# Substitutions in a minibinder against a PqqD family protein

The target, a PqqD family protein from Gammaproteobacteria: MEHAHYFKRNAVYKAEGESISVVNVHENNTLTPLDPWMAMVVSLADGQHTIAQLIQHITALYPEGAPDNLVETIESVITRLIESEVIELTVRPSLLPYYLRMPMDEQDPKQATEMMIKDGFIQSELKQ

The starting design, a 64-residue minibinder: MSEAERIFEEGKEILRKNAKTKEEFLEELKYFRKYYKNKISANEFNLVTLRLGKLFKDPKFWRR

Structure prediction before any mutation:
């Protein structure tokens, strides 16, 4: 895994305290809760930070030094989030679209829906 | 309660009872990590020790 790559959210999310759920906007906003490791990575996935910066940030949270296998844990979590299409890696920093930038409850629902349709993130179901 | 949550609460209580200084906190956390390092999964160990480590800078923890 290339640690110089950036990581960004590809899914709408909802936050309640430290709990993160992915919102399936294609299935009536059904929620899929994330485990604590996935939640932490998703909460930091703003497209403006590299995996190296994520590792450094988490390492610094251990006042006595990080465990030997911390990098392996973080890489495993990132791999699983990529496989589920919740995050994506990019070579360059990127700006998230409005509906991925903040938790769903902090968004204007009309603006979020309009932007999702404009970007092709969801399809307009006007005929349906 | 999950095993990781139980172990976190155990570690938090040990730290509250035994660690009055930041130096004592780090020493107690070191002993706690040695005990659990090979008794739970790496993901659970890294999570529990992360959560305990966060208490080091948490003013609510030191207020006792």
């Amino acid at each position: 895994m290339e640690h110089a790559h950036y990581f960004k959210r590809n899914a709408v999310y909802k936050a309640e305290g430290e709990s993160i759920s992915v919102v399936n906007v294609h299935e009536n906003n059904t929620l899929t809760p994330l485990d604590p490791w996935m939640a932490m990575v998703v909460s930091l996935a703003d497209g403006q930070h590299t995996i190296a910066q994520l590792i450094q940030h988490i390492t610094a949270l251990y006042p006595e030094g990080a465990p030997d296998n911390l990098v392996e844990t973080i890489e495993s979590v990132i791999t699983r989030l990529i496989e589920s299409e919740v995050i994506e890696l990019t070579v360059r920093p990127s700006l998230l679209p409005y509906y991925l930038r903040m938790p769903m409850d902090e968004q204007d629902p009309k603006q979020a829906t309009e932007m999702m349709i404009k970007d092709g993130f969801i399809q307009s179901e006007l005929k349906q | 309660m999950s095993e990781a949550e139980r172990i976190f609460e155990e570690g938090k209580e040990i730290l509250r009872k035994n660690a009055k200084t930041k130096e004592e906190f780090l020493e107690e956390l070191k002993y706690f990590r040695k005990y659990y390092k090979n008794k739970i999964s790496a993901n659970e160990f890294n999570l529990v020790t992360l959560r305990l480590g966060k208490l080091f800078k948490d003013p609510k923890f030191w207020r006792r």

The site on the target combines a largely hydrophobic helical surface, including P36, W37, M40 and L61, with a loop running from Y62 through P63, E64 and P67 to N69, followed by a helix bearing T73. In the starting design, helix 3 of the binder lies across both the hydrophobic surface and the loop, while helix 2 meets the loop around target E64. All structures and changes in binding described here are predictions, not measurements.

1. The starting design is the first running best. L50P replaces a leucine in binder helix 3 that rests against target M40, L61 and Y62. The result is a large predicted loss, and the binder can no longer be placed reliably. Proline probably does double damage, removing hydrophobic bulk and breaking the helix's backbone hydrogen bonding.

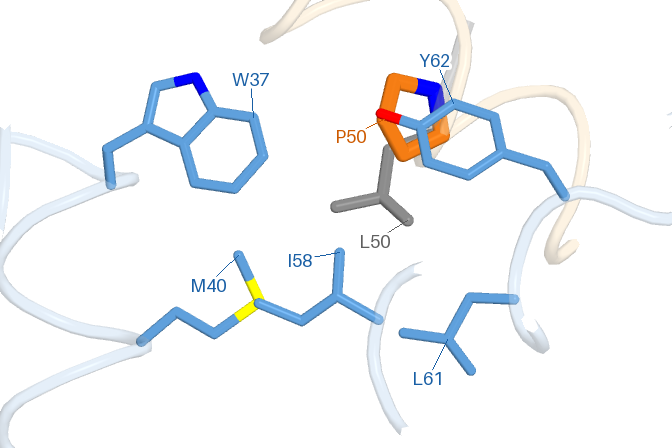
L50P overlaid on the earlier design's pose, with the old side chain in gray, the new one in orange and target W37, M40, I58, L61 and Y62 in blue. Throughout, dashed lines are the polar contacts of just the one model drawn; only those that persist from model to model count as bonds in the text.

2. F45V removes the binder ring that lies against target P67. This is computed to be strongly unfavorable, with no dependable model of the complex. Valine is shorter and less comfortable in a helix, so it may both fall short of the loop and weaken helix 3.

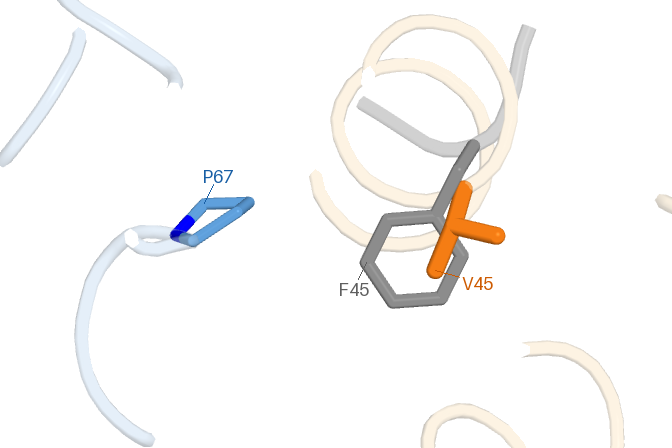
F45V overlaid on the earlier design's pose, beside target P67.

3. N46P changes a well-connected binder residue: the asparagine touches target P67, hydrogen bonds to N69 and T73, and makes a backbone hydrogen bond to Y62. A predicted loss follows, and the binding geometry becomes uncertain. Proline has no polar side chain to offer and is likely to distort the helix.

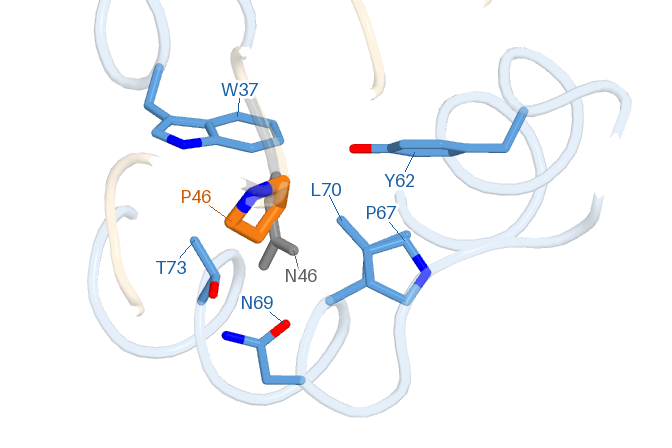
N46P with target W37, Y62, P67, N69, L70 and T73.

4. Binder F56 covers target P63, and F56G takes its side chain away entirely. The predicted loss is large, leaving no trustworthy placement. Aromatic rings stack well against proline, and glycine presumably gives up that contact while making the helix more flexible.

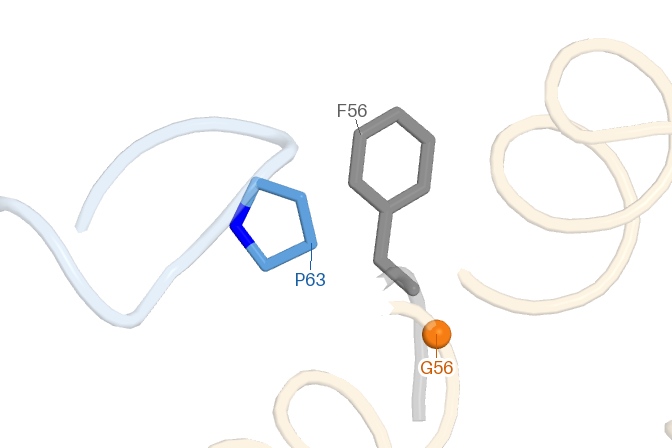
F56G beside target P63.

5. N46Y and F56D together alter the binder's contacts with target Y62, P67, N69 and T73 at one position and P63 at the other. The pair is computed to be strongly unfavorable, and no convincing complex emerges. Tyrosine may crowd the asparagine's space, and aspartate is a poor partner for a proline ring, but their effects cannot be separated.

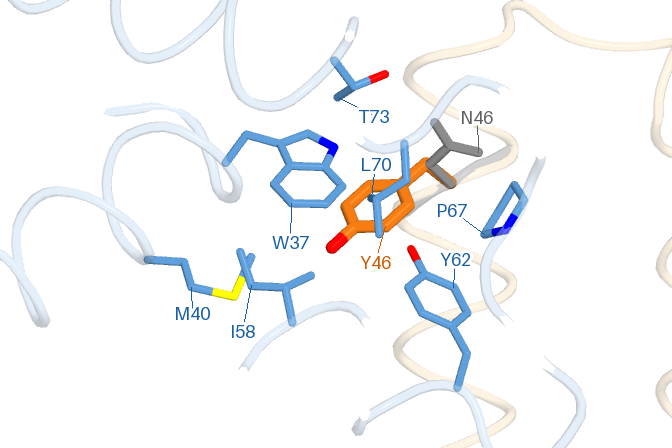
N46Y overlaid on the earlier design's pose, with target W37, M40, I58, Y62, P67, L70 and T73.

6. R33F moves to binder helix 2, where the arginine lies along target E64, forms a salt bridge with it and hydrogen bonds to the backbone of G65. It brings a large predicted loss, with the binder's position unresolved. Phenylalanine retains bulk but has neither charge nor hydrogen bond donors, suggesting that the polar interactions matter here.

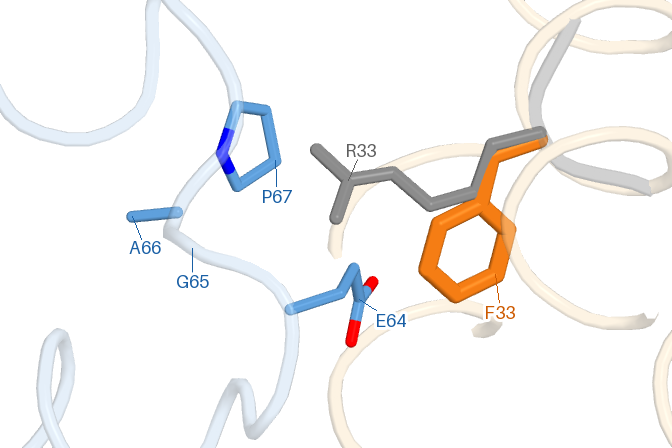
R33F overlaid on the earlier design's pose, with target E64, G65, A66 and P67.

7. N46S shortens the binder asparagine that engages target Y62, P67, N69 and T73. Predicted binding is essentially unchanged, and the substitution is not carried forward. Serine keeps the bonds to target Y62 and N69 and touches W37 instead of P67, while both it and binder N43 go without a hydrogen bond to target T73. A small polar residue seems sufficient, and the bonds to T73 appear dispensable or replaceable.

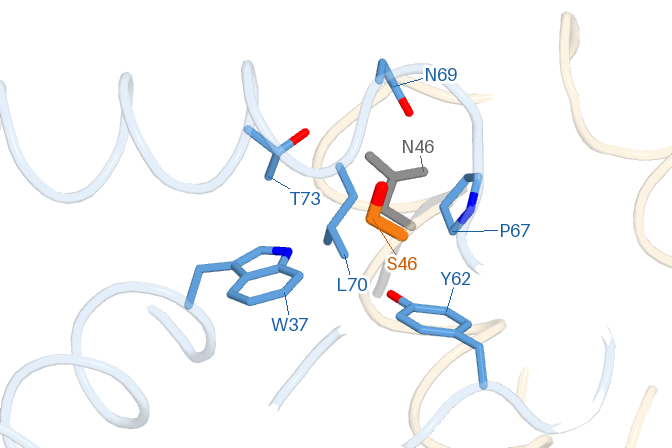
N46S with target W37, Y62, P67, N69, L70 and T73.

8. K54Y replaces a lysine in binder helix 3 that only grazes target L61. The variant is computed to be unfavorable and has no well-defined docking. So faint a contact does not explain the result, though the lysine's charge or flexibility may be useful.

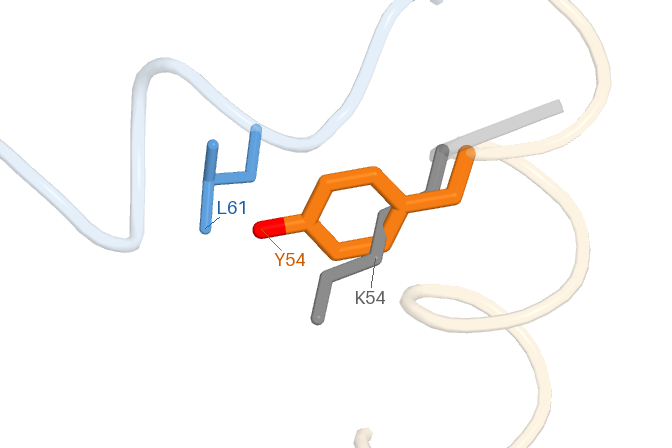
K54Y beside target L61.

9. F45V and L50P are now combined, changing the binder's contacts with target P67 and with M40, L61 and Y62. The predicted loss is large, again without a reliable complex. Each substitution is damaging alone, and there is no sign that either compensates for the other.

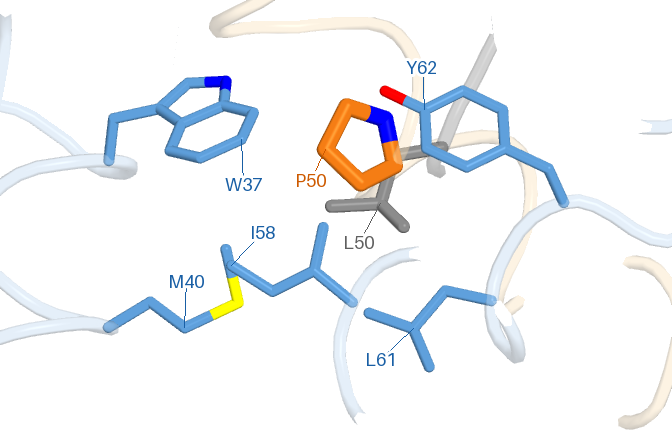
L50P with target W37, M40, I58, L61 and Y62.

10. L47I and G53W both fall in binder helix 3, where the leucine sits against target P36 and W37 and the glycine just brushes L61 and P63. Together they are computed to be strongly unfavorable, and the binder's placement is uncertain. Tryptophan may not fit where glycine approaches the target, although isoleucine's branching could also contribute.

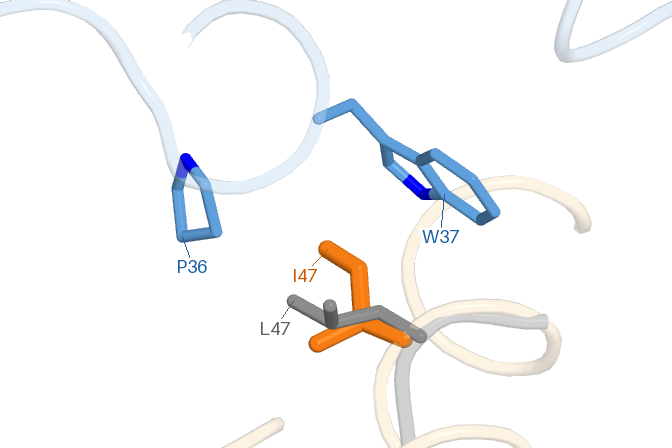
L47I overlaid on the earlier design's pose, with target P36 and W37.

11. A42P and N43E change neighbors early in binder helix 3. The alanine hardly reaches target N69, while the asparagine hydrogen bonds to T73 and makes a backbone hydrogen bond to W37. The pair gives a predicted gain and becomes the running best. Binder E43 keeps the backbone bond, settles against target W37 and T73, and forms a salt bridge with R80, despite approaching the like-charged D35. Binder P42 lightly touches target N69 and T73. The salt bridge is a plausible source of the gain, but proline can also steady the start of a helix, and neither substitution is tested alone.

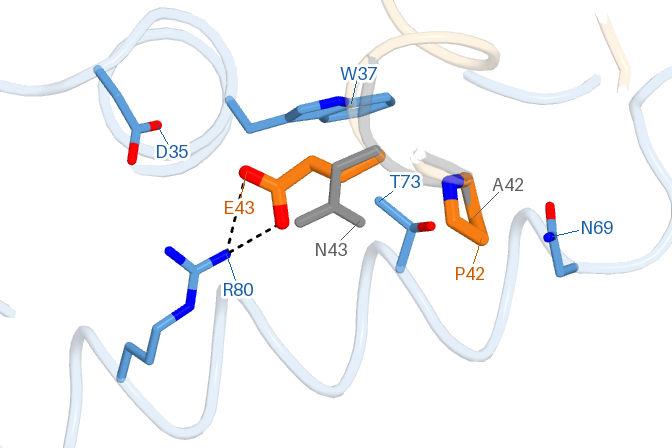
N43E and A42P with target D35, W37, N69, T73 and R80.

12. With P42 and E43 in place, L47F enlarges the binder side chain lying on target P36 and W37. This is computed to be favorable and is carried into the running best. Phenylalanine keeps both partners, and binder L50 now reaches target W37 as well. The broader ring probably covers the proline and tryptophan more fully and tightens the nearby packing.

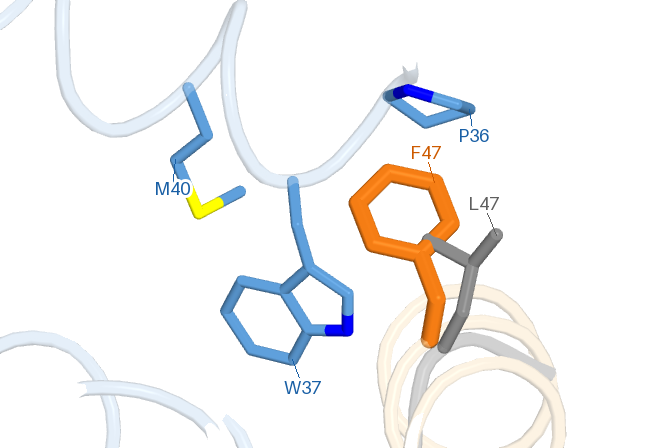
L47F with target P36, W37 and M40.

13. L26F alters the binder helix 2 leucine that contacts target P63 and E64, while F47M replaces the ring over target P36 and W37. A large predicted loss results. Both new side chains keep the same partners, so the contacts alone offer no explanation. Methionine may cover its patch less well, or phenylalanine may be too bulky beside the loop.

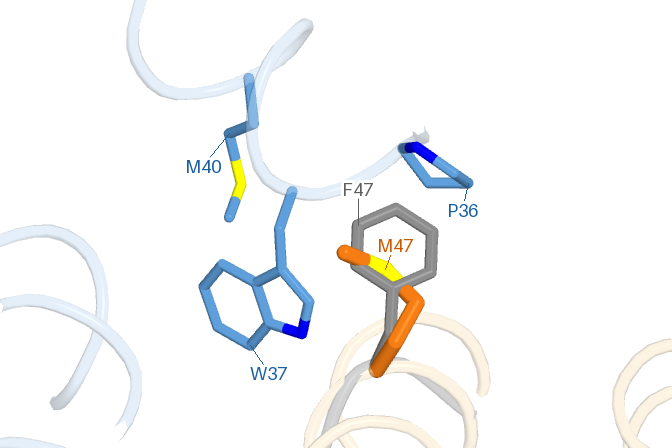
F47M with target P36, W37 and M40.

14. R33E reverses the charge of the binder residue that pairs with target E64 and bonds to the G65 backbone. The change is computed to be strongly unfavorable. The glutamate finds no lasting partner, and other contacts disappear too: binder L29 with target E64, binder F45 with target P67, and the salt bridge from binder K37 to target D68. Repulsion from this acidic loop probably adds to the cost of losing the arginine.

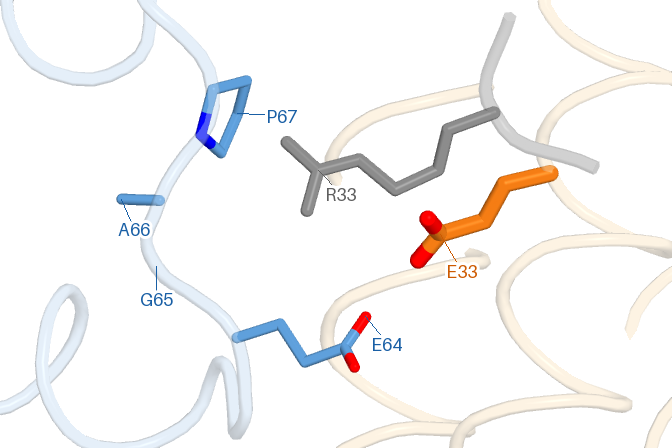
R33E with target E64, G65, A66 and P67.

15. R33P and F47D replace the binder arginine at target E64 and G65 and the phenylalanine at target P36 and W37. The outcome is a large predicted loss, with no credible arrangement of the two chains. Proline likely disrupts helix 2 as well as removing the salt bridge, and aspartate puts charge against a hydrophobic patch. Either might be enough.

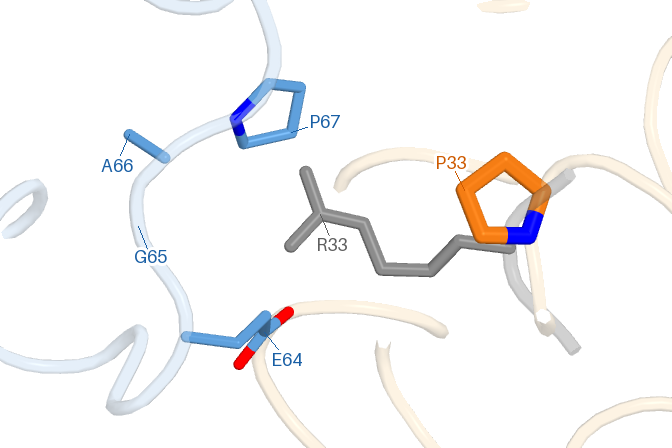
R33P overlaid on the earlier design's pose, with target E64, G65, A66 and P67.

16. Y35R changes a tyrosine in binder helix 2 that has no persistent contact with the target. It yields a predicted gain and joins A42P, N43E and L47F in the running best. The arginine has no regular target partner either, and binder K37, F45 and N46 lose their respective contacts with target D68, P67 and W37. The contacts therefore do not account for the gain. An effect on the binder's own helix or overall charge is possible.

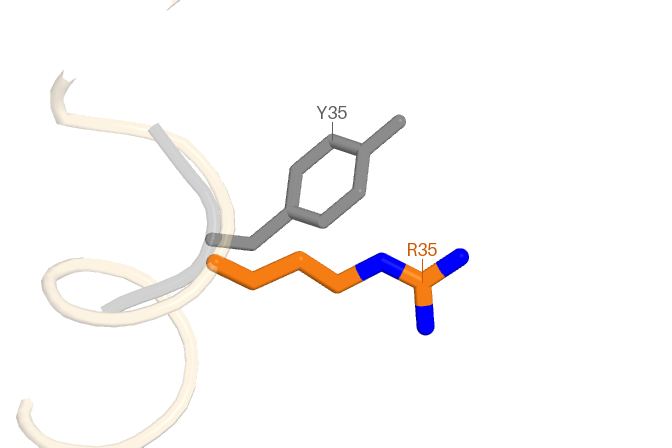
Y35R, with no target residue near enough to be drawn.

17. L26F and N46F put rings in place of the binder leucine at target P63 and E64 and the asparagine at target Y62, P67, N69 and T73. This variant is computed to be strongly unfavorable and cannot be positioned with confidence. Crowding at binder position 46 would fit variant 5, but L26F also appears in variant 13, so the cause remains ambiguous.

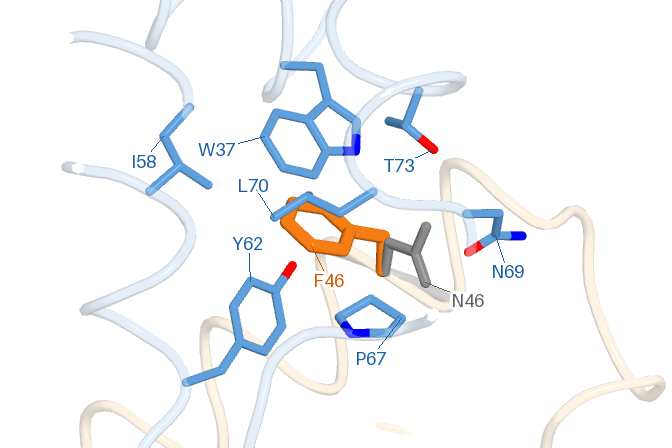
N46F overlaid on the earlier design's pose, with target W37, I58, Y62, P67, N69, L70 and T73.

18. F47L returns the binder phenylalanine on target P36 and W37 to leucine. The reversal is a predicted loss, so phenylalanine stays. Leucine still touches both residues, which suggests, as variant 12 does, that the extent and shape of the contact make the difference.

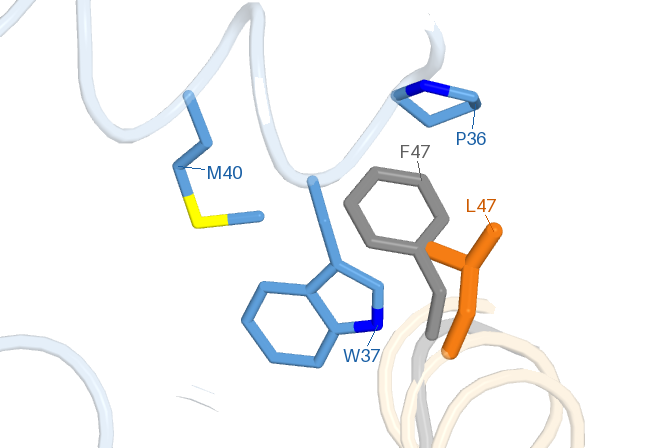
F47L with target P36, W37 and M40.

The best design overall is variant 16, which carries Y35R, A42P, N43E and L47F. It shows a large predicted gain over the start, and its interface is modelled with confidence.

Its sequence: MSEAERIFEEGKEILRKNAKTKEEFLEELKYFRKRYKNKISPEEFNFVTLRLGKLFKDPKFWRR

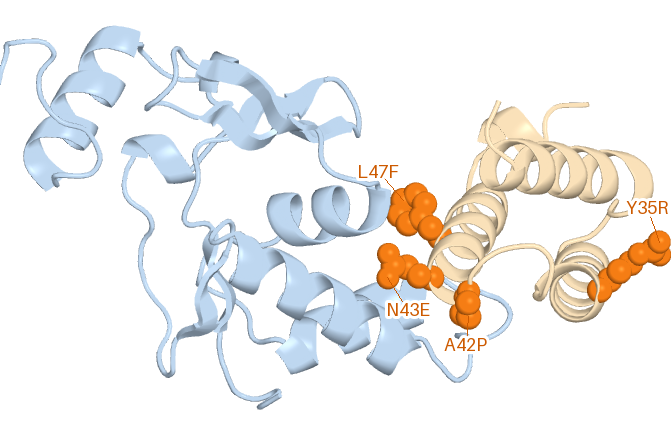
The final complex, with the target in pale blue, the binder in pale orange and the side chains that differ from the start as orange spheres.

Against this target, the predictions favor an intact helix 3 with a hydrophobic face. Binder F47 covers target P36 and W37, where its ring does better than leucine. Binder L50 lies against target W37, M40, L61 and Y62, and binder F56 supplies a ring for target P63. Binder position 46 accepts a small polar side chain, asparagine or serine, that can hydrogen bond to target N69. Phenylalanine is preferred to valine at binder position 45, although its contact with target P67 is absent from the final model.

Around this center, the predictions favor complementary charges. Binder R33 pairs with target E64, which is also flanked by binder L26, L29 and K30. Binder E43 pairs with target R80, and in the final model binder K54 pairs with target E18. The evidence supports binder E43 only together with P42, while R35 seems to help indirectly.

The predictions disfavor proline at binder positions 46 and 50, an acidic or aromatic replacement for R33, tyrosine at 54, and removal of the ring at 56. Large aromatics at binder positions 26, 46 and 53, and methionine, isoleucine or aspartate at 47, also call for caution, though each appears only alongside another substitution.